The target is a bacterial Trm112 family protein.

Target sequence: MSGLNPELLEILVCPDTRRSLKLADASLVERVNQFIRSGKVTNRGGQKVTEPVDGGLTPEGSGPQLFYPIREEIPVLLVEEGISLESLKD

Starting nanobody, numbered sequentially: QVQLVESGGGLVQAGGSLRLSCTASGYIEGNLIFAWYRQAPGKERELVAAINEFGNTLYADSVKGRFTISRDNTKNTVSLQMDSLKPEDTAVYYCNAVIFPENIKVLFHFWGQGTQVTVSS

Predicted complex (target, then binder):
Amino acid sequence: MSGLNPELLEILVCPDTRRSLKLADASLVERVNQFIRSGKVTNRGGQKVTEPVDGGLTPEGSGPQLFYPIREEIPVLLVEEGISLESLKD
Amino acid sequence: QVQLVESGGGLVQAGGSLRLSCTASGYIEGNLIFAWYRQAPGKERELVAAINEFGNTLYADSVKGRFTISRDNTKNTVSLQMDSLKPEDTAVYYCNAVIFPENIKVLFHFWGQGTQVTVSS
Repeated sequence: MSGLNPELLEILVCPDTRRSLKLADASLVERVNQFIRSGKVTNRGGQKVTEPVDGGLTPEGSGPQLFYPIREEIPVLLVEEGISLESLKD
Repeated sequence: QVQLVESGGGLVQAGGSLRLSCTASGYIEGNLIFAWYRQAPGKERELVAAINEFGNTLYADSVKGRFTISRDNTKNTVSLQMDSLKPEDTAVYYCNAVIFPENIKVLFHFWGQGTQVTVSS
């Protein structure tokens, strides 16, 4: 496969806080994509997010509620590309 | 770009030990995960162990407690200490590097050529 071997997801950590990451469930991904499609998402780097994601990774445990995109099976593990889930409110 | 050179394979009796080593050379920028895979004749390649740049590790259930992965970030070297070896550990072992460059949204895979490990009963 051209993407990351799914077995390796367990070893991924948040690039900011080093918290363990878990795969976002389908409902969270769809919620994030709804906000992206409506033009309401700005990532931590200050850039508007305009492309829907195929999935995402969220940190476990205490700390900021973040979402790191997965696009075409590639995790985007960059601090500036993280999306604050707390900012995604009606 | 990145070349992986493996060493340390060979023939060993059951219960013995081997240490595999893999050195990555070339330009490496970004987050790096090293892994060891193995493939026995007639079987699919399987993940054995992995380690990220922060030292977090992952092991296949079949090797937990017997194998230890470690890395030296200053030398870009990953090692697999294999203890209490069993005939079923016989396989070609492959070093793998996965690189997440910081400035592009691309994931690179690099593979070594493999080293044979044979465990006789």

None of these binders has been made or assayed, so every structure and binding effect is a prediction.

What happens with F54Y/L58I, given that binder Phe54 rests against target Val13 and Arg18, and binder Leu58 against target Leu8? Predicted affinity is essentially unchanged, and the starting design remains the reference. Both new residues keep the same partners, as suits conservative substitutions.

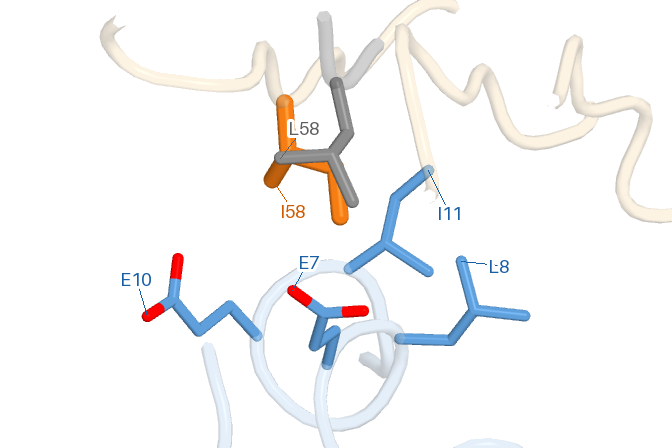
L58I beside target Glu7, Leu8, Glu10 and Ile11, with the old side chain gray, the new one orange and target residues blue. Dashes in these pictures mark polar contacts in a single prediction; a bond that most other predictions lack is treated as absent in the text.

How does I51Q/N56W fare, when both original residues graze target Ile11 and Asn56 also brushes Val13? Predicted binding holds level, so neither substitution is kept. Gln51 stays marginal, while Trp56 covers target Ile11, Val13 and Ser20. Extra contact here apparently brings no net benefit.

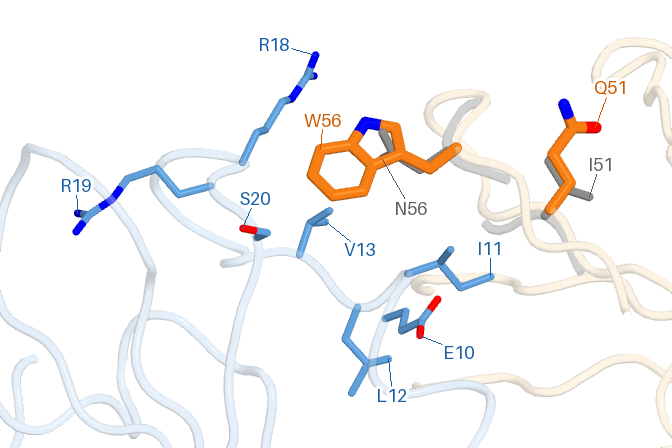
N56W and I51Q near target Ile11, Val13 and Ser20.

In CDR3, Phe100 touches target Leu4 and Pro75, while Lys105 lies against target Val76 and forms a salt bridge with Glu81. What does F100V/K105R do? Predicted affinity increases, and this candidate becomes the reference. Val100 meets target Pro75 and Leu77, and Arg105 keeps the bridge despite nearing positively charged target Arg71. Binder Asn31 gains contact with target Leu12 and Leu77 and a hydrogen bond to the Val13 backbone. The smaller valine may let the loops settle closer, though neither substitution is tested alone.

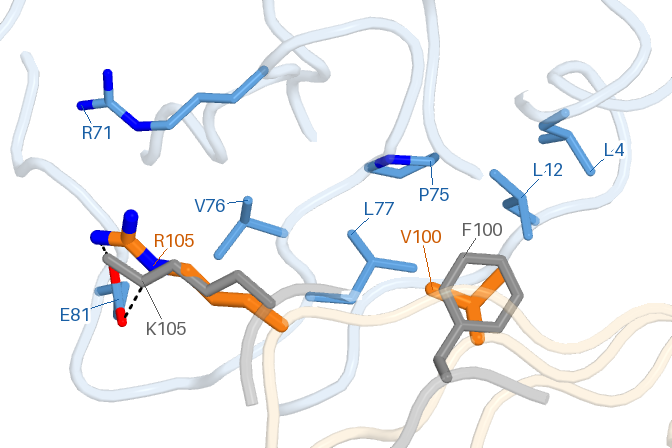
K105R and F100V among target Pro75, Val76, Leu77 and Glu81.

What follows from F54Q/E102I, which replaces the ring against target Val13 and Arg18, and a glutamate that touches target Pro15 and pairs with Arg18? Predicted binding is about the same, and the reference stands. Ile102 loses the salt bridge, but Gln54 retains Val13 and hydrogen-bonds to the Arg18 backbone, perhaps compensating.

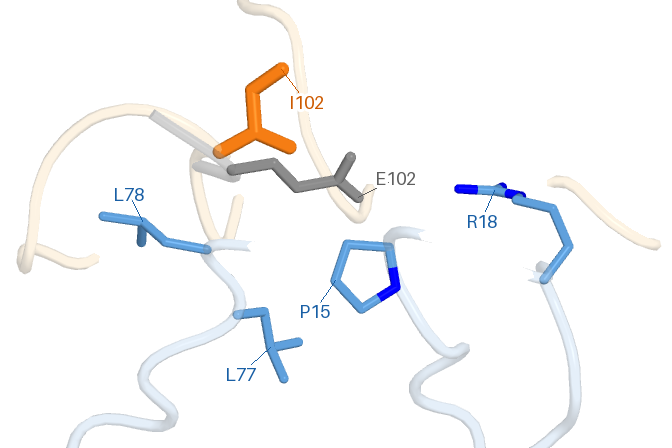
E102I near target Pro15, Arg18, Leu77 and Leu78.

Consider N31D/A50W/N52S/P101N. Asn31 and Asn52 bond to the target backbone at Val13 and Ile11, Ala50 skims target Leu8 and Ile11, and Pro101 skims Leu77 and Leu78. How does the candidate compare? Predicted affinity decreases sharply, and it is discarded. No reliable complex emerges, so the cause is uncertain; tryptophan may crowd the interface, or aspartate may be ill suited to hydrophobic neighbors.

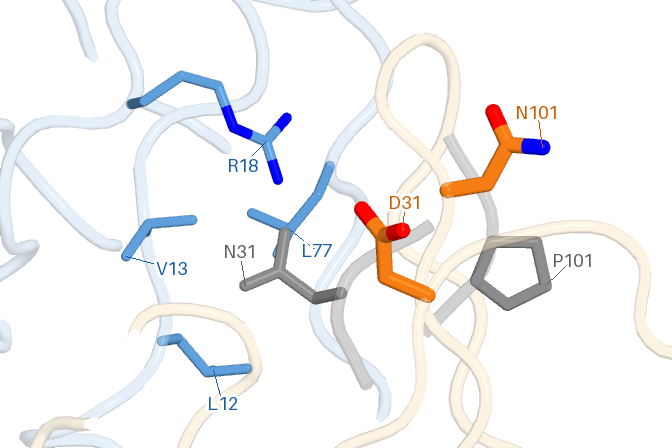
N31D and P101N overlaid on the earlier pose, near target Leu12, Val13 and Leu77.

Glu53 and Glu102 both pair with target Arg18, Leu58 now touches target Ile11, and Ile104 grazes target Leu78. What is the effect of E53Q/L58I/E102R/I104E? Binding is predicted to be weaker, leaving the reference in place. Ile58 shifts to Leu8, Glu104 remains peripheral, and both salt bridges vanish. Removing Arg18's acidic partners while adding a positive charge is a plausible cause.

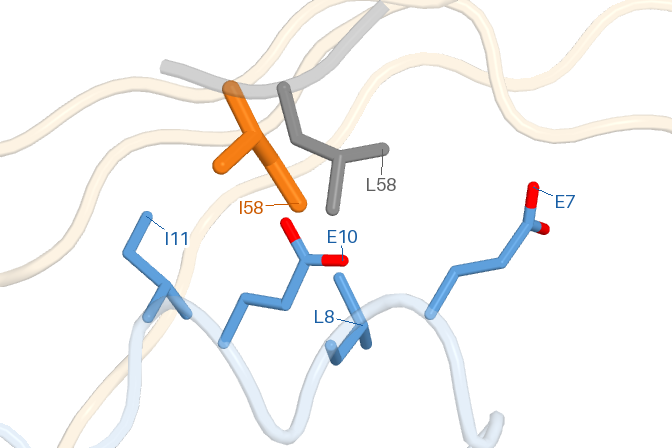
L58I beside target Leu8 and Ile11.

What about E102R/I104E alone, altering only the partner of target Pro15 and Arg18 and the light touch on Leu78? Predicted affinity again decreases, and the pair is dropped. Arg102 moves to Leu78, Glu104 has no stable partner, and binder Asn31 loses its backbone bond. New contacts with target Met1 and Glu51 evidently fail to compensate. Repulsion from Arg18 may displace the loop.

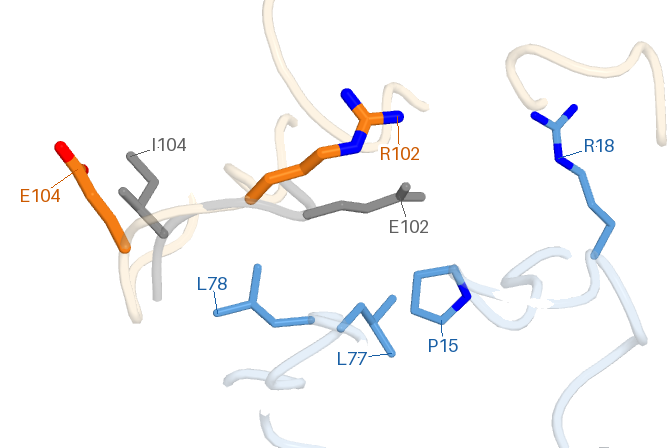
E102R and I104E near target Pro15, Arg18 and Leu78.

Gly30 has no lasting target contact, and Leu58 leans on target Ile11. Where does G30D/L58R lead? It gives weaker predicted binding and is set aside. Arg58 gains a salt bridge to target Glu10 and a bond to the Glu7 backbone, but binder Asn31 loses its contacts. Asp30, itself unengaged, may disturb that neighbor, or position 58 may need a hydrophobic side chain.

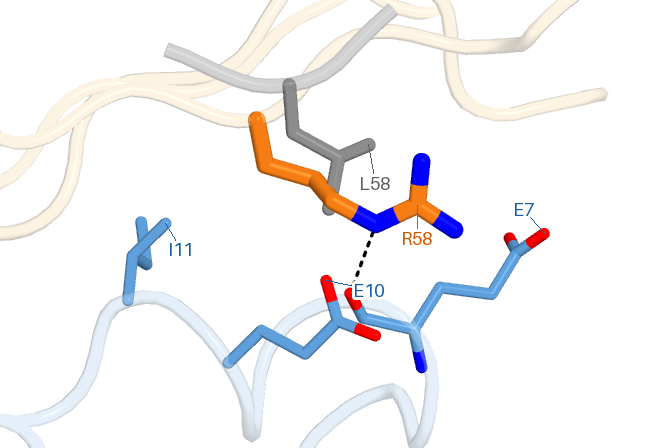
L58R with target Glu7, Glu10 and Ile11.

How does F54Y/V106R compare, where Phe54 covers target Val13 and Arg18, and Val106 just reaches target Ile74? Predicted binding is stronger, making this the reference. The contacts do not explain why: both positions keep their partners, and binder Glu53 even loses its bridge to Arg18.

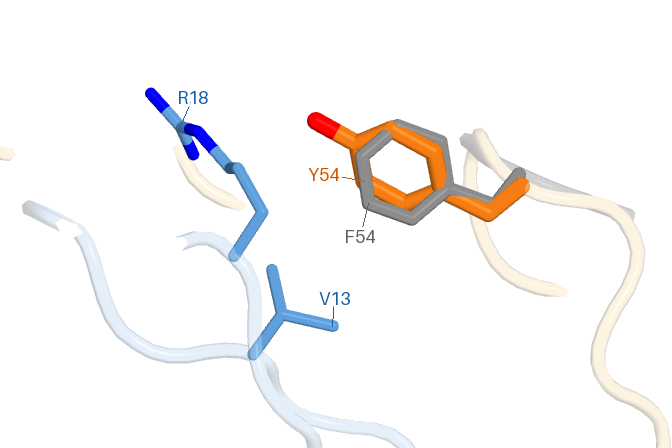
F54Y against target Val13 and Arg18.

N31I/E102R/I104E/H109D changes Asn31 by target Leu12, Val13 and Leu77, Glu102 by Pro15 and Arg18, Ile104 by Leu78, and His109, which bonds to the backbone of target Met1 and Gly3. What results? Predicted affinity decreases greatly, so nothing carries forward. Positions 31, 102 and 104 disengage, Asp109 only brushes Met1, and binder Val100 loses its partners. Removing several polar anchors together probably unseats the binder.

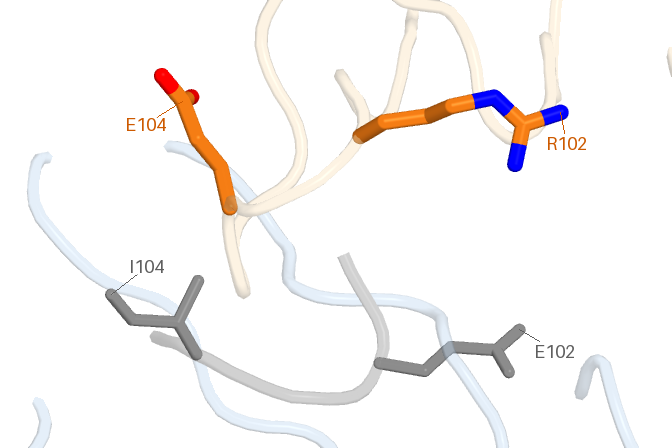
E102R and I104E, with the old binder overlaid on the new pose and no target residue near enough to draw.

What comes of V98W/E102P, with Val98 against target Leu4 and Glu102 against target Pro15 and Arg18? Predicted binding is much weaker, and the reference is retained. Trp98 spreads over target Met1, Gly3, Leu4 and Leu8, but the Arg18 bridge disappears and binder Leu58 loses contact. The large ring may wedge the surfaces apart, or proline may distort CDR3.

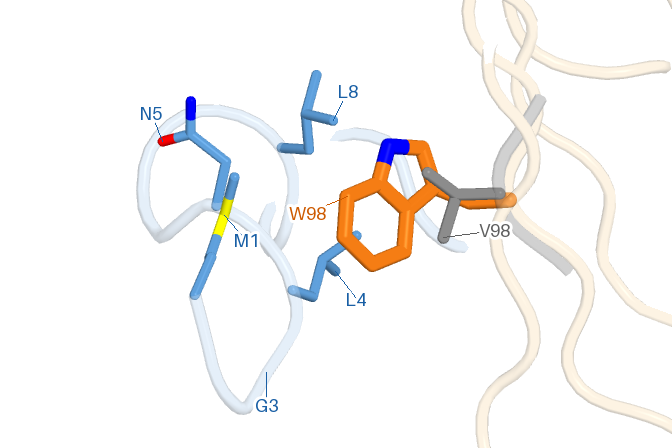
V98W among target Met1, Gly3, Leu4 and Leu8.

His109 hydrogen-bonds to the backbone of target Met1 and Gly3. What does H109Q do by itself? Predicted affinity increases, and Gln109 joins the reference. Only the Gly3 bond remains, so the flexible amide may simply fit this backbone better than a ring does.

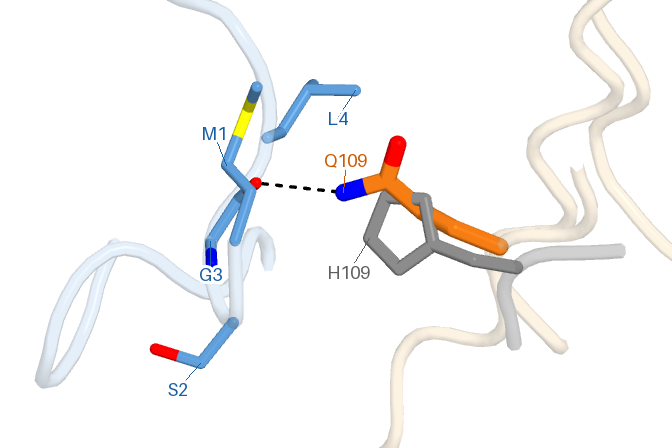
H109Q beside target Met1 and Gly3.

Phe34 has no steady target partner, Asn56 skims target Ile11 and Ser20, Leu58 now lies by target Glu10, and Asn103 skims target Leu78. How does F34M/N56S/L58F/N103Y perform? Predicted binding is stronger, and all four are adopted. Phe58 lies against target Glu7 and Leu8, Ser56 meets Ile11, and binder Ala50 closes on Leu8, while Met34 and Tyr103 add no contacts. Snugger coverage of this largely hydrophobic patch is a likely, though unisolated, cause.

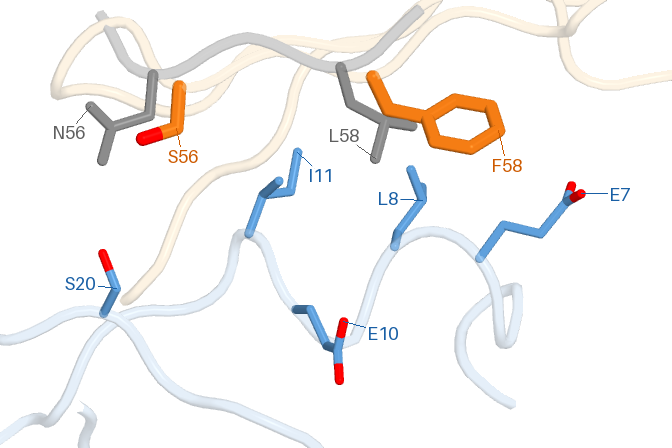
L58F and N56S near target Glu7, Leu8 and Ile11.

What happens with N31I/F58I/V100N/P101S, when Asn31 holds target Leu12, Val13 and Leu77, Phe58 covers Glu7 and Leu8, Val100 meets Pro75 and Leu77, and Pro101 grazes Leu77 and Leu78? Predicted affinity decreases steeply, and the candidate is dropped. Ile58 touches target Leu8, Glu10 and Ile11, and Asn100 bonds to the Leu77 backbone, but Ile31 and Ser101 make no stable contact. Losing Asn31's hydrogen bond and Val100's nonpolar fit may outweigh the new contacts.

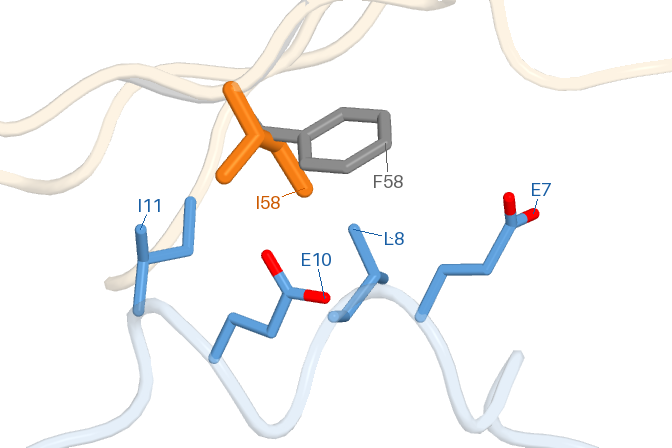
F58I near target Glu7, Leu8, Glu10 and Ile11, with the old binder overlaid on the new pose.

Asn52 bonds to the backbone of target Ile11, and Glu102 still engages target Pro15 and Arg18. What does N52Q/E102F bring? Predicted binding is weaker, so the reference stays. Gln52 touches Ile11 and Val13, and Phe102 keeps Pro15, but the backbone bond and salt bridge are gone, as is binder Gln109's bond. A new hydrogen bond from binder Tyr54 to Arg18 seems insufficient to replace them.

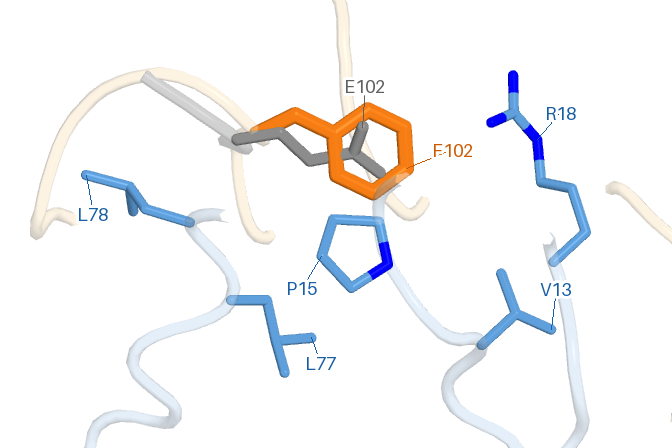
E102F near target Pro15 and Arg18.

Ala50 sits against target Leu8, and Tyr103 lightly touches target Leu78. How does A50Y/Y103W turn out? There is a large decrease in predicted affinity, and neither substitution is kept. No dependable binding arrangement is found. Both candidates with a large ring at position 50 behave this way, suggesting limited room, though neither isolates it.

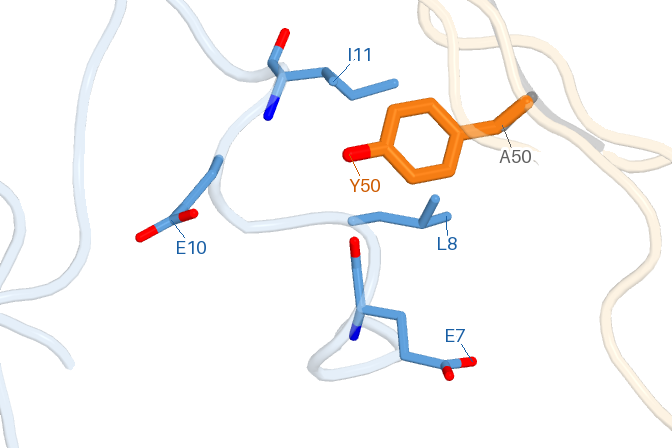
A50Y overlaid on the earlier pose, near target Leu8 and Ile11.

The best design combines F34M/F54Y/N56S/L58F/F100V/N103Y/K105R/V106R/H109Q, with a confidently modelled interface and far stronger predicted binding than the start.

Final sequence: QVQLVESGGGLVQAGGSLRLSCTASGYIEGNLIMAWYRQAPGKERELVAAINEYGSTFYADSVKGRFTISRDNTKNTVSLQMDSLKPEDTAVYYCNAVIVPEYIRRLFQFWGQGTQVTVSS

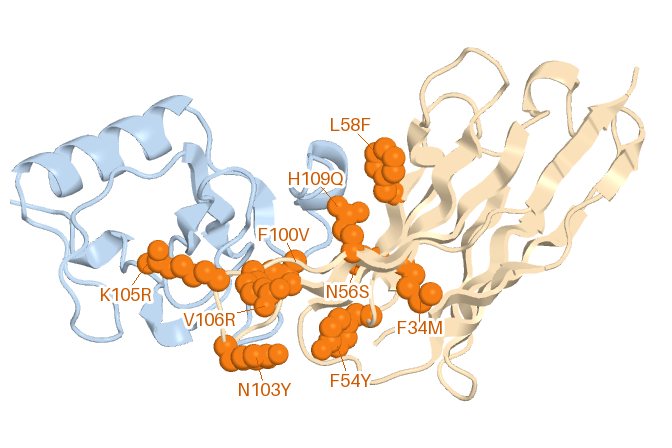
The final complex, with the target pale blue, the binder pale orange and side chains that differ from the start as orange spheres.

The predictions favor close hydrophobic coverage of target Leu4, Leu8, Ile11 and Leu12, supplied by binder Ile33, Leu47, Ala50, Phe58, Val98 and Leu107, with compact Val100 against target Pro75 and Leu77. They favor neutral amides at binder positions 31, 52 and 109, bonding to the target backbone at Val13, Ile11 and Gly3. Binder Tyr54 covers target Val13 and Arg18, while an acid at 102 and a base at 105 complement target Arg18 and Glu81, although isoleucine at 102 is tolerated alongside Gln54.

Judging from combined substitutions, the predictions disfavor large rings at binder positions 50 and 98, replacing Asn31 or Asn52, and pairing Arg102 with Glu104. Added contacts tend not to raise predicted affinity when they displace existing anchors.